# A minibinder on the helices and exposed strand of hydroxyethylthiazole kinase

The surface covered on this hydroxyethylthiazole kinase from Bacillota consists of an exposed β-strand flanked by largely nonpolar helical faces. An 82-residue minibinder lays its first helix along one side, pairs its first strand with the target's, and rests its third helix against the target's N-terminal region. All structures and outcomes here are computed predictions of binding, and none is measured.

Target: AVTEENLEEGIEFAKAFAKKAGCIVAITGAIDLVSDADRCYVIRNGRPEMGKITGTGCQLSGMMTAFLTANPEQKLEAAAAAVCTMGLAGEIGWSYMQKGDGNATYRNRIIDAIYNMDKETLDKGAKYEIR

Starting binder: DKHLDLMIKALEKFKSLGPEDFEDLLPYFNIKGDGKPDAVIIDLGPDDDDNKETLAEEFARAEKEYEKIKNEPRAVKYIRIN

Here is the predicted structure of the unmutated complex.
């Protein structure tokens, strides 16, 4: 996974891959990278507990498709927003978990956090930098 | 800042989608045209103690997997490396 120790290697790959493929690349797992050929968002939102939920990859794919469709003129920022929203929703959903709750509950908490996400929450919660 | 404002605007446009548009959140919406995707997601997953690949090795596998699927017509492609 991309970590603080290998971050520069991750950024360099993300930009090179995006340039070669002619599209935006998102590299996820720990620190998330969202890059075009020239600029890379480094996103530190999310929770490790998200890795135990089945289907989060399909959910991110669908969400990114929707963000890009709604924002065709600002694709890098739309993809970055999708990844930030997903990670931040994981944080918010985790904060509502109670003793005895399992992954089915966590998935639903994340879904609700996405649909309730607003500008104030993203503004205050997004953890990103641009390289 | 300008970058955050653009991400917030993207979220707002995402949230303006109607209920019928949420069926389009299902994966695998097809692109027609030159076959270029809008985005590729490379899911490396968290590191674990049983898999000690370097980042370079994970990336090499990701490129190999991308070559297998690059001509599929999906707008957003997803590759899991684990």

Each round mutates the incumbent, the best binder so far, and is judged against it.

## The flanking helices and the strand between them

Round 1 combines F22→W + F59→Y + Y66→V. Binder F22 has no stable partner, F59 lies against target G10, F13 and I27, and Y66 covers target F17 and A21. With these installed, the binder is predicted to prove inferior. Y59 adds a hydrogen bond to the target's G10 backbone, but V66 gives up A21 and W22 finds no partner. Thinner coverage of this nonpolar face, or the cost of burying a hydroxyl, may be responsible.

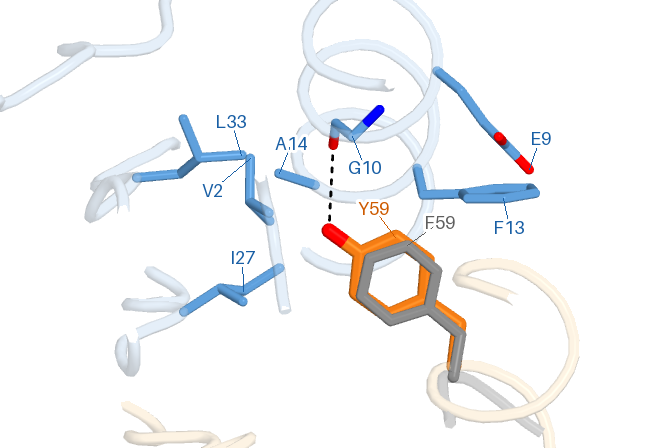
F59→Y near target G10, F13 and I27, with the old side chain gray, the new one orange and target residues blue. These views use one predicted model apiece and draw its polar contacts as dashes; the discussion ignores those that don't recur across predictions.

Round 2 tries H3→W + L25→K + E63→F. Binder H3 hydrogen-bonds to target Y41 and touches I130, L25 makes no regular contact, and E63 meets target F13 and F17. Introduce these and what you get is a predicted decline in binding. F63 reaches target F17, K20 and A21, while K25 remains unengaged. W3 spreads over the patch used by binder M7, which loses target Y41, so the indole may be crowding out a useful neighbor.

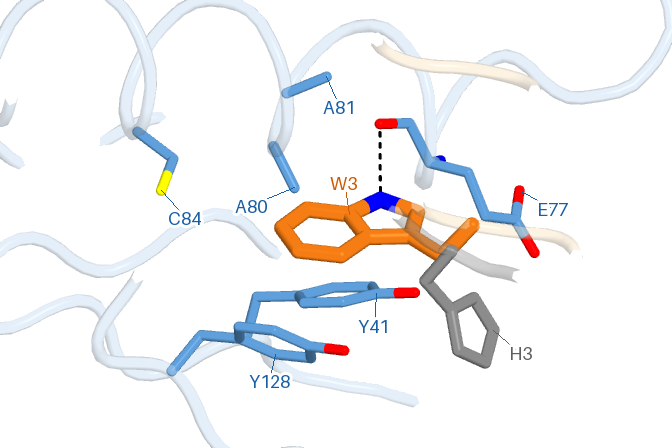
H3→W among target Y41, E77, A80, A81, C84 and Y128, with the old binder laid onto the new pose.

Round 3 brings E12→L + E58→Q. Binder E12 only grazes target K119, and E58 hydrogen-bonds to the backbone of target A1. With both introduced, predicted affinity holds about steady. L12 finds no partner and Q58 keeps the bond, suggesting that neither negative charge is needed.

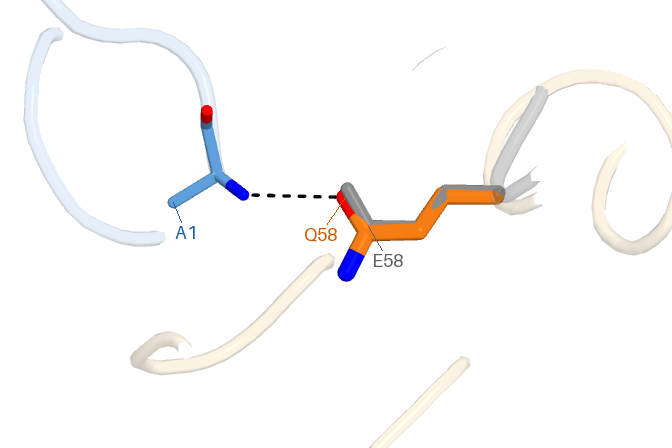
E58→Q beside target A1.

Round 4 pairs K13→Y + L44→V. Binder K13 rests on target A70 and N71, while L44 touches target A1 and I27 and pairs its backbone with T28. Under these mutations, computed affinity moves downward. Y13 trades target N71 for T69, and V44 loses I27, though it retains a hydrogen bond to T28. Valine may be too short here, but tyrosine could equally be the cause.

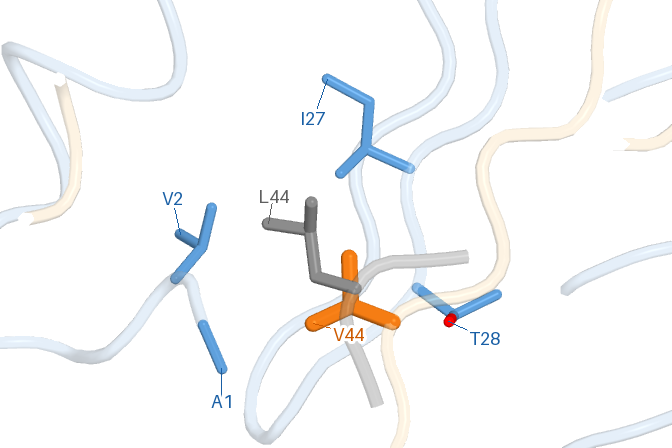
L44→V near target A1, V2, I27 and T28.

Round 5 makes I41→S + L55→F. Binder I41 sits against target L60, S61 and M64, and L55 against target V2, N6 and E9. In the event of this pair, affinity is expected to decrease. F55 extends to target A1 and G10, but S41 hardly reaches its surroundings. A small polar side chain probably leaves the greasy patch at target L60 and M64 poorly filled.

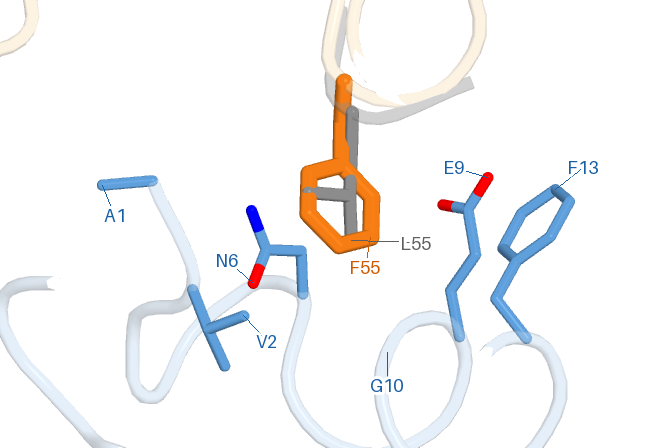
L55→F among target A1, V2, N6, E9, G10 and F13.

## Contacts near the target's two ends

Round 6 tests D1→S + E58→R. Binder D1 hydrogen-bonds to target Y128, and E58 to the target's A1 backbone. When these are applied, modelled binding persists essentially unchanged. S1 preserves its bond, whereas R58 only brushes A1, so the bond from position 58 appears dispensable.

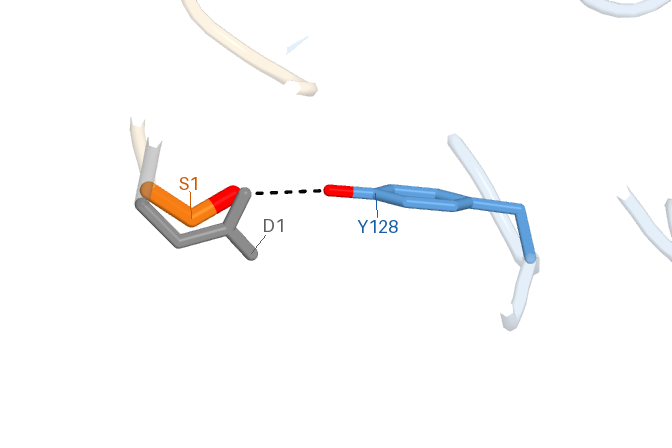
D1→S beside target Y128.

Round 7 combines L44→Y + F59→Y + V76→I. Binder L44 and F59 both touch target I27, and V76 lies on target M64 and T65. With the three installed, the binder is predicted to prove far inferior. Y44 keeps the leucine's contacts, Y59 loses I27, I76 exchanges M64 for S61, and binder D47 lets go of target A1. Two tyrosines may crowd this nonpolar corner, although the contacts hardly explain so large a drop.

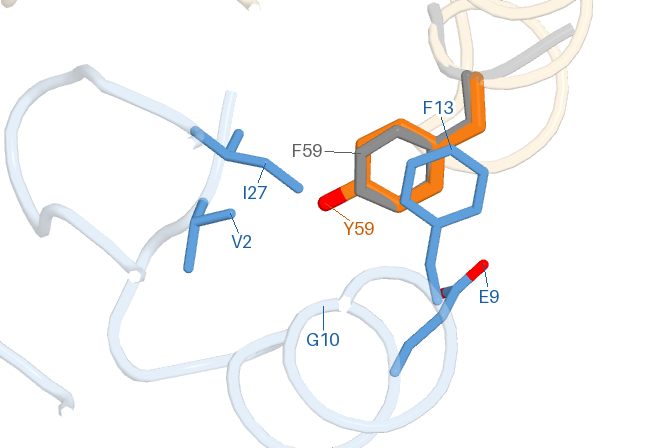
F59→Y near target V2, E9, G10, F13 and I27.

Round 8 tries L4→R + I8→T + F22→M. Binder L4 touches target D123 and Y128, I8 touches target K119 and D123, and F22 is unengaged. Introduce these and you get no real shift in predicted binding. R4 adds hydrogen bonds to the target backbone at D123 and A126, T8 adds target L122, and M22 stays free. This edge seems to accept polar side chains, perhaps because water competes for the same bonds.

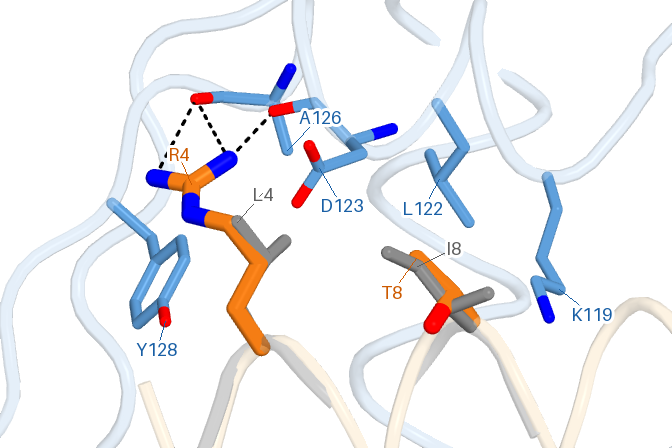
L4→R and I8→T near target K119, L122, D123, A126 and Y128.

Round 9 pairs L6→Y + Y28→F. Binder L6 leans on target E77, while Y28 has no consistent partner. With both introduced, computed affinity stays about level. Y6 additionally reaches target Q74 and F28 meets target T69, but laying rings on these polar residues apparently earns little.

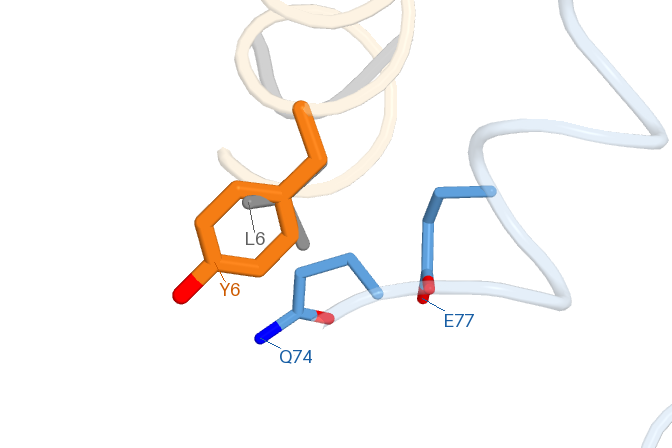
L6→Y beside target Q74 and E77.

## The paired strand and the loop leading into it

Round 10 makes F22→V + V40→S. Binder F22 lacks a regular contact, whereas V40 nestles against target F17 and C23 and forms backbone hydrogen bonds with target I24 and A26. Under this pair, predicted affinity moves sharply downward. The binder settles differently: V22 touches target I114, S40 disengages, and binder residues 37 to 39 lose their hold on target C23 and I24. Valine favors β-structure and shields backbone bonds from water, so its loss plausibly undoes the pairing, though V22 may contribute.

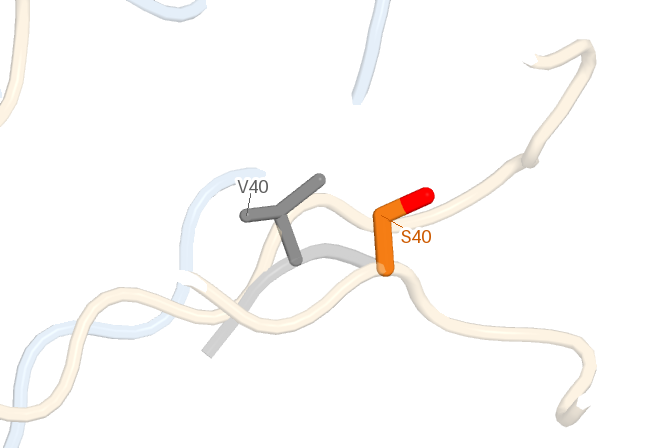
V40→S with the old binder laid onto the new pose and no target residue near enough to draw.

Round 11 brings D38→K + L55→K. Binder D38 pairs its backbone with target I24 and forms a salt bridge to target K75, while L55 touches target V2, N6 and E9. In the event of both mutations, predicted affinity stays roughly put. K38 gives up both interactions and lies on target L68, and K55 drops V2 but bonds to the target's A1 backbone. The salt bridge seems inessential, or its loss is offset.

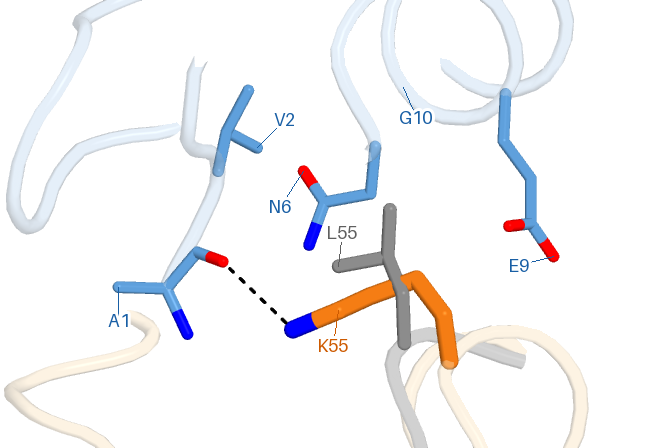
L55→K among target A1, V2, N6, E9 and G10.

## The first helix and the binder's loops

Round 12 combines L4→M + F14→Y + F29→Q. Binder L4 touches target D123 and Y128, F14 sits among target A66, F67 and I114, and F29 lies on target T65. When these are applied, binding is predicted to strengthen, and this design becomes the incumbent. M4 covers the same residues as leucine, Y14 also reaches target M63, and Q29 leaves the interface. A fuller fit at position 14 is one possible reason, but no variant separates the three.

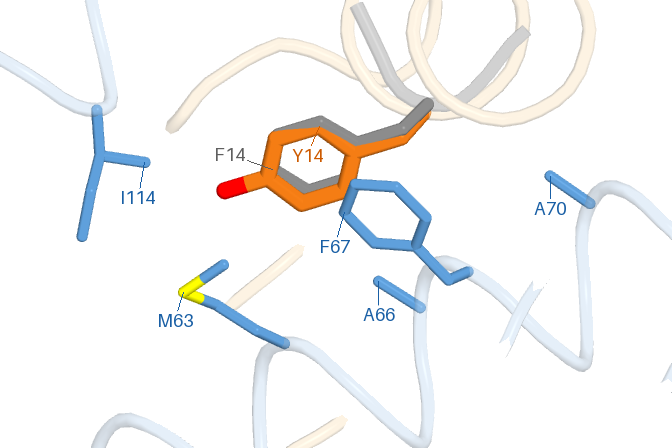
F14→Y among target M63, A66, F67, A70 and I114.

Round 13 tries D1→N + H3→A + M4→G. Binder D1 bonds to target Y128, H3 bonds to target Y41 and touches Y128 and I130, and M4 covers target D123 and Y128. With these installed, the binder is expected to prove about equivalent, so they are not kept. N1 only skims Y128, A3 touches Y41, and G4 bonds to Y128 through its backbone. The side chains at the helix tip appear to carry little of the load.

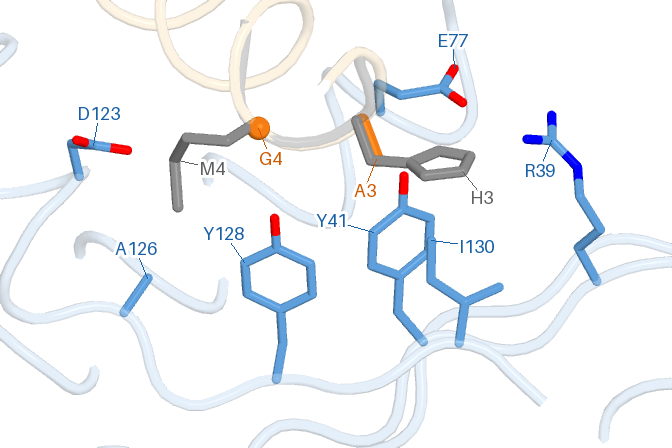
H3→A and M4→G near target Y41, D123, Y128 and I130.

Round 14 makes K13→H + I42→Y + F59→I. Binder K13 meets target A70 and N71, I42 touches target F17 and V25 within the strand pairing, and F59 spans target G10, F13 and I27. Introduce these and what you get is a decline in computed binding. H13 hydrogen-bonds to A70 and N71, and Y42 extends to F13 and I27, but I59 retains only F13. The tyrosine may be a poor substitute for a ring supplied from position 59.

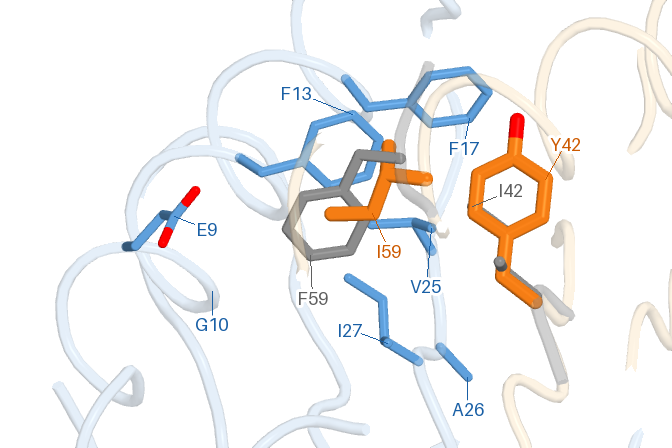
I42→Y and F59→I near target G10, F13, F17, V25 and I27.

Round 15 pairs D1→N + D38→L. Binder D1 bonds to target Y128, and D38 engages target I24 by its backbone and K75 by its charge. With both introduced, predicted affinity rises, giving a new incumbent. N1 keeps its bond, while L38 preserves the backbone pairing and exchanges the salt bridge for contact with target L68. Nonpolar contact beside an intact strand pairing is a plausible source of the gain, though the asparagine may share in it.

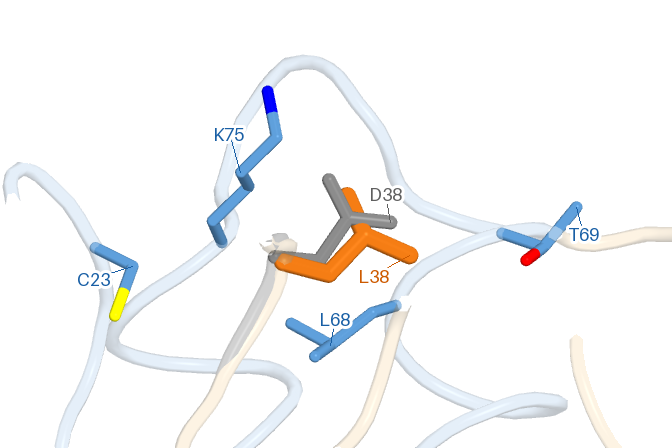
D38→L near target C23, L68, T69 and K75.

Round 16 tests K13→M + G45→H. Binder K13 touches target A70 and N71 and bonds to the A70 backbone, while G45 passes lightly over target A1 and T28 to A30. Under these mutations, modelled affinity moves downward. M13 keeps only N71, and H45 reaches target G51. Methionine cannot donate the lysine's hydrogen bond, and the loop may also need glycine's flexibility.

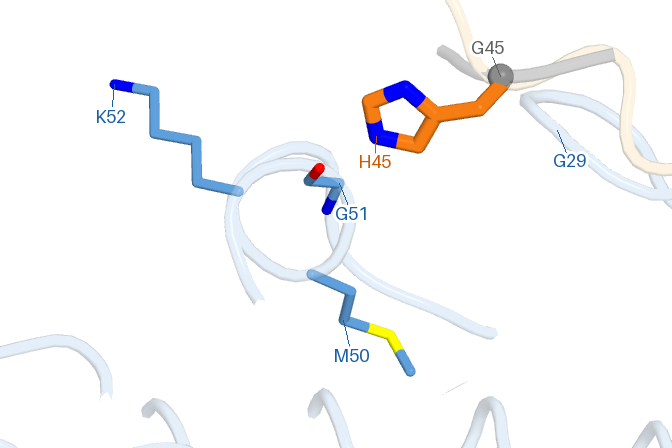
G45→H near target G29, M50, G51 and K52.

Round 17 combines H3→A + A10→G + K13→L. Binder H3 engages target Y41 and I130, A10 touches target A78 and bonds by its backbone to N71, and K13 meets target A70 and N71. In the event of all three, affinity is expected to decrease. A3 moves to target E77, G10 makes only glancing contact, and L13 leaves N71 for A66 and T69. Since H3→A was tolerated in another combination, suspicion falls on the lost lysine and on glycine, which removes a methyl group and tends to loosen helices.

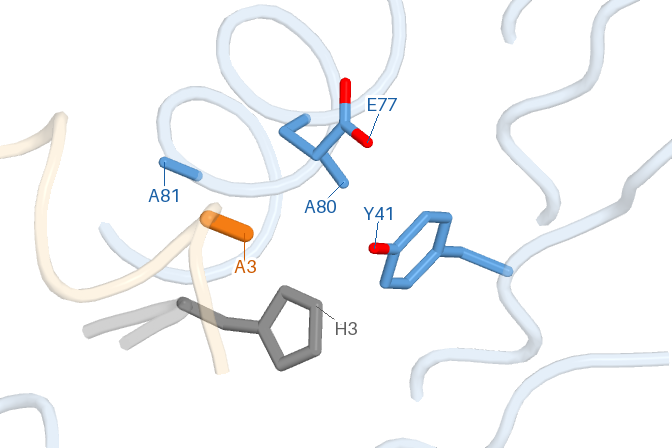
H3→A near target Y41, E77, A80 and A81, with the old binder laid onto the new pose.

Round 18 pairs M4→G + M7→S. Binder M4 covers target L122, D123 and Y128, and M7 reaches among target Y41, E77, A80, A81 and Y128. When these are applied, binding is predicted to weaken. G4 keeps only a backbone bond to Y128, while S7 bonds to target N71 and touches E77 and A78. M4→G was tolerated in round 13, so the likelier cause is the hollow that serine leaves unfilled.

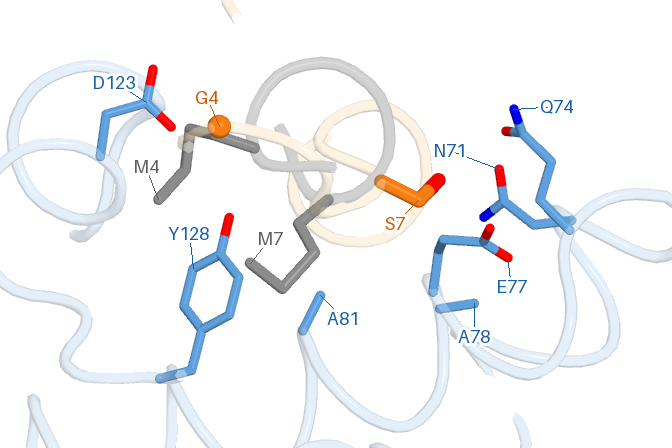
M7→S and M4→G near target N71, E77, A78, A81, D123 and Y128.

## What the surface asks of a binder

The best design is that of round 15, which carries D1→N + L4→M + F14→Y + F29→Q + D38→L. It is predicted to bind better than the starting binder, with a confidently modelled interface.

Final binder: NKHMDLMIKALEKYKSLGPEDFEDLLPYQNIKGDGKPLAVIIDLGPDDDDNKETLAEEFARAEKEYEKIKNEPRAVKYIRIN

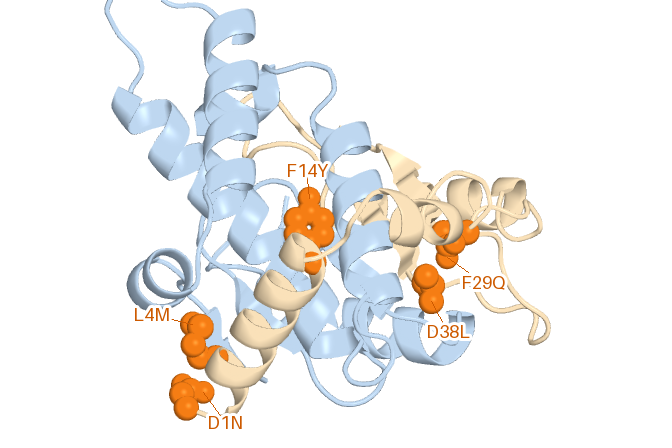
The final complex, with the target pale blue, the binder pale orange and side chains that differ from the start shown as orange spheres.

The predictions favor an intact strand pairing along target I24 to T28, supported by nonpolar side chains: valine at binder position 40, isoleucine at 41 and 42, and leucine at 38 and 44. On one flank, they favor binder F59 and Y66 over the face bearing target F13, F17 and I27. On the other, they favor a long nonpolar side chain at binder position 7, alanine at 10, lysine at 13 and an aromatic ring at 14. Binder L11, never varied, also lies against target F67, M117 and L122.

Binder positions 1, 4, 6, 8, 12, 55 and 58 appear more permissive. Because mutations always came in groups, each preference is an inference. The predictions argue against serine at 7, 40 or 41, against replacing K13 or F59, and against adding bulk merely to collect contacts while a neighbor loses its place.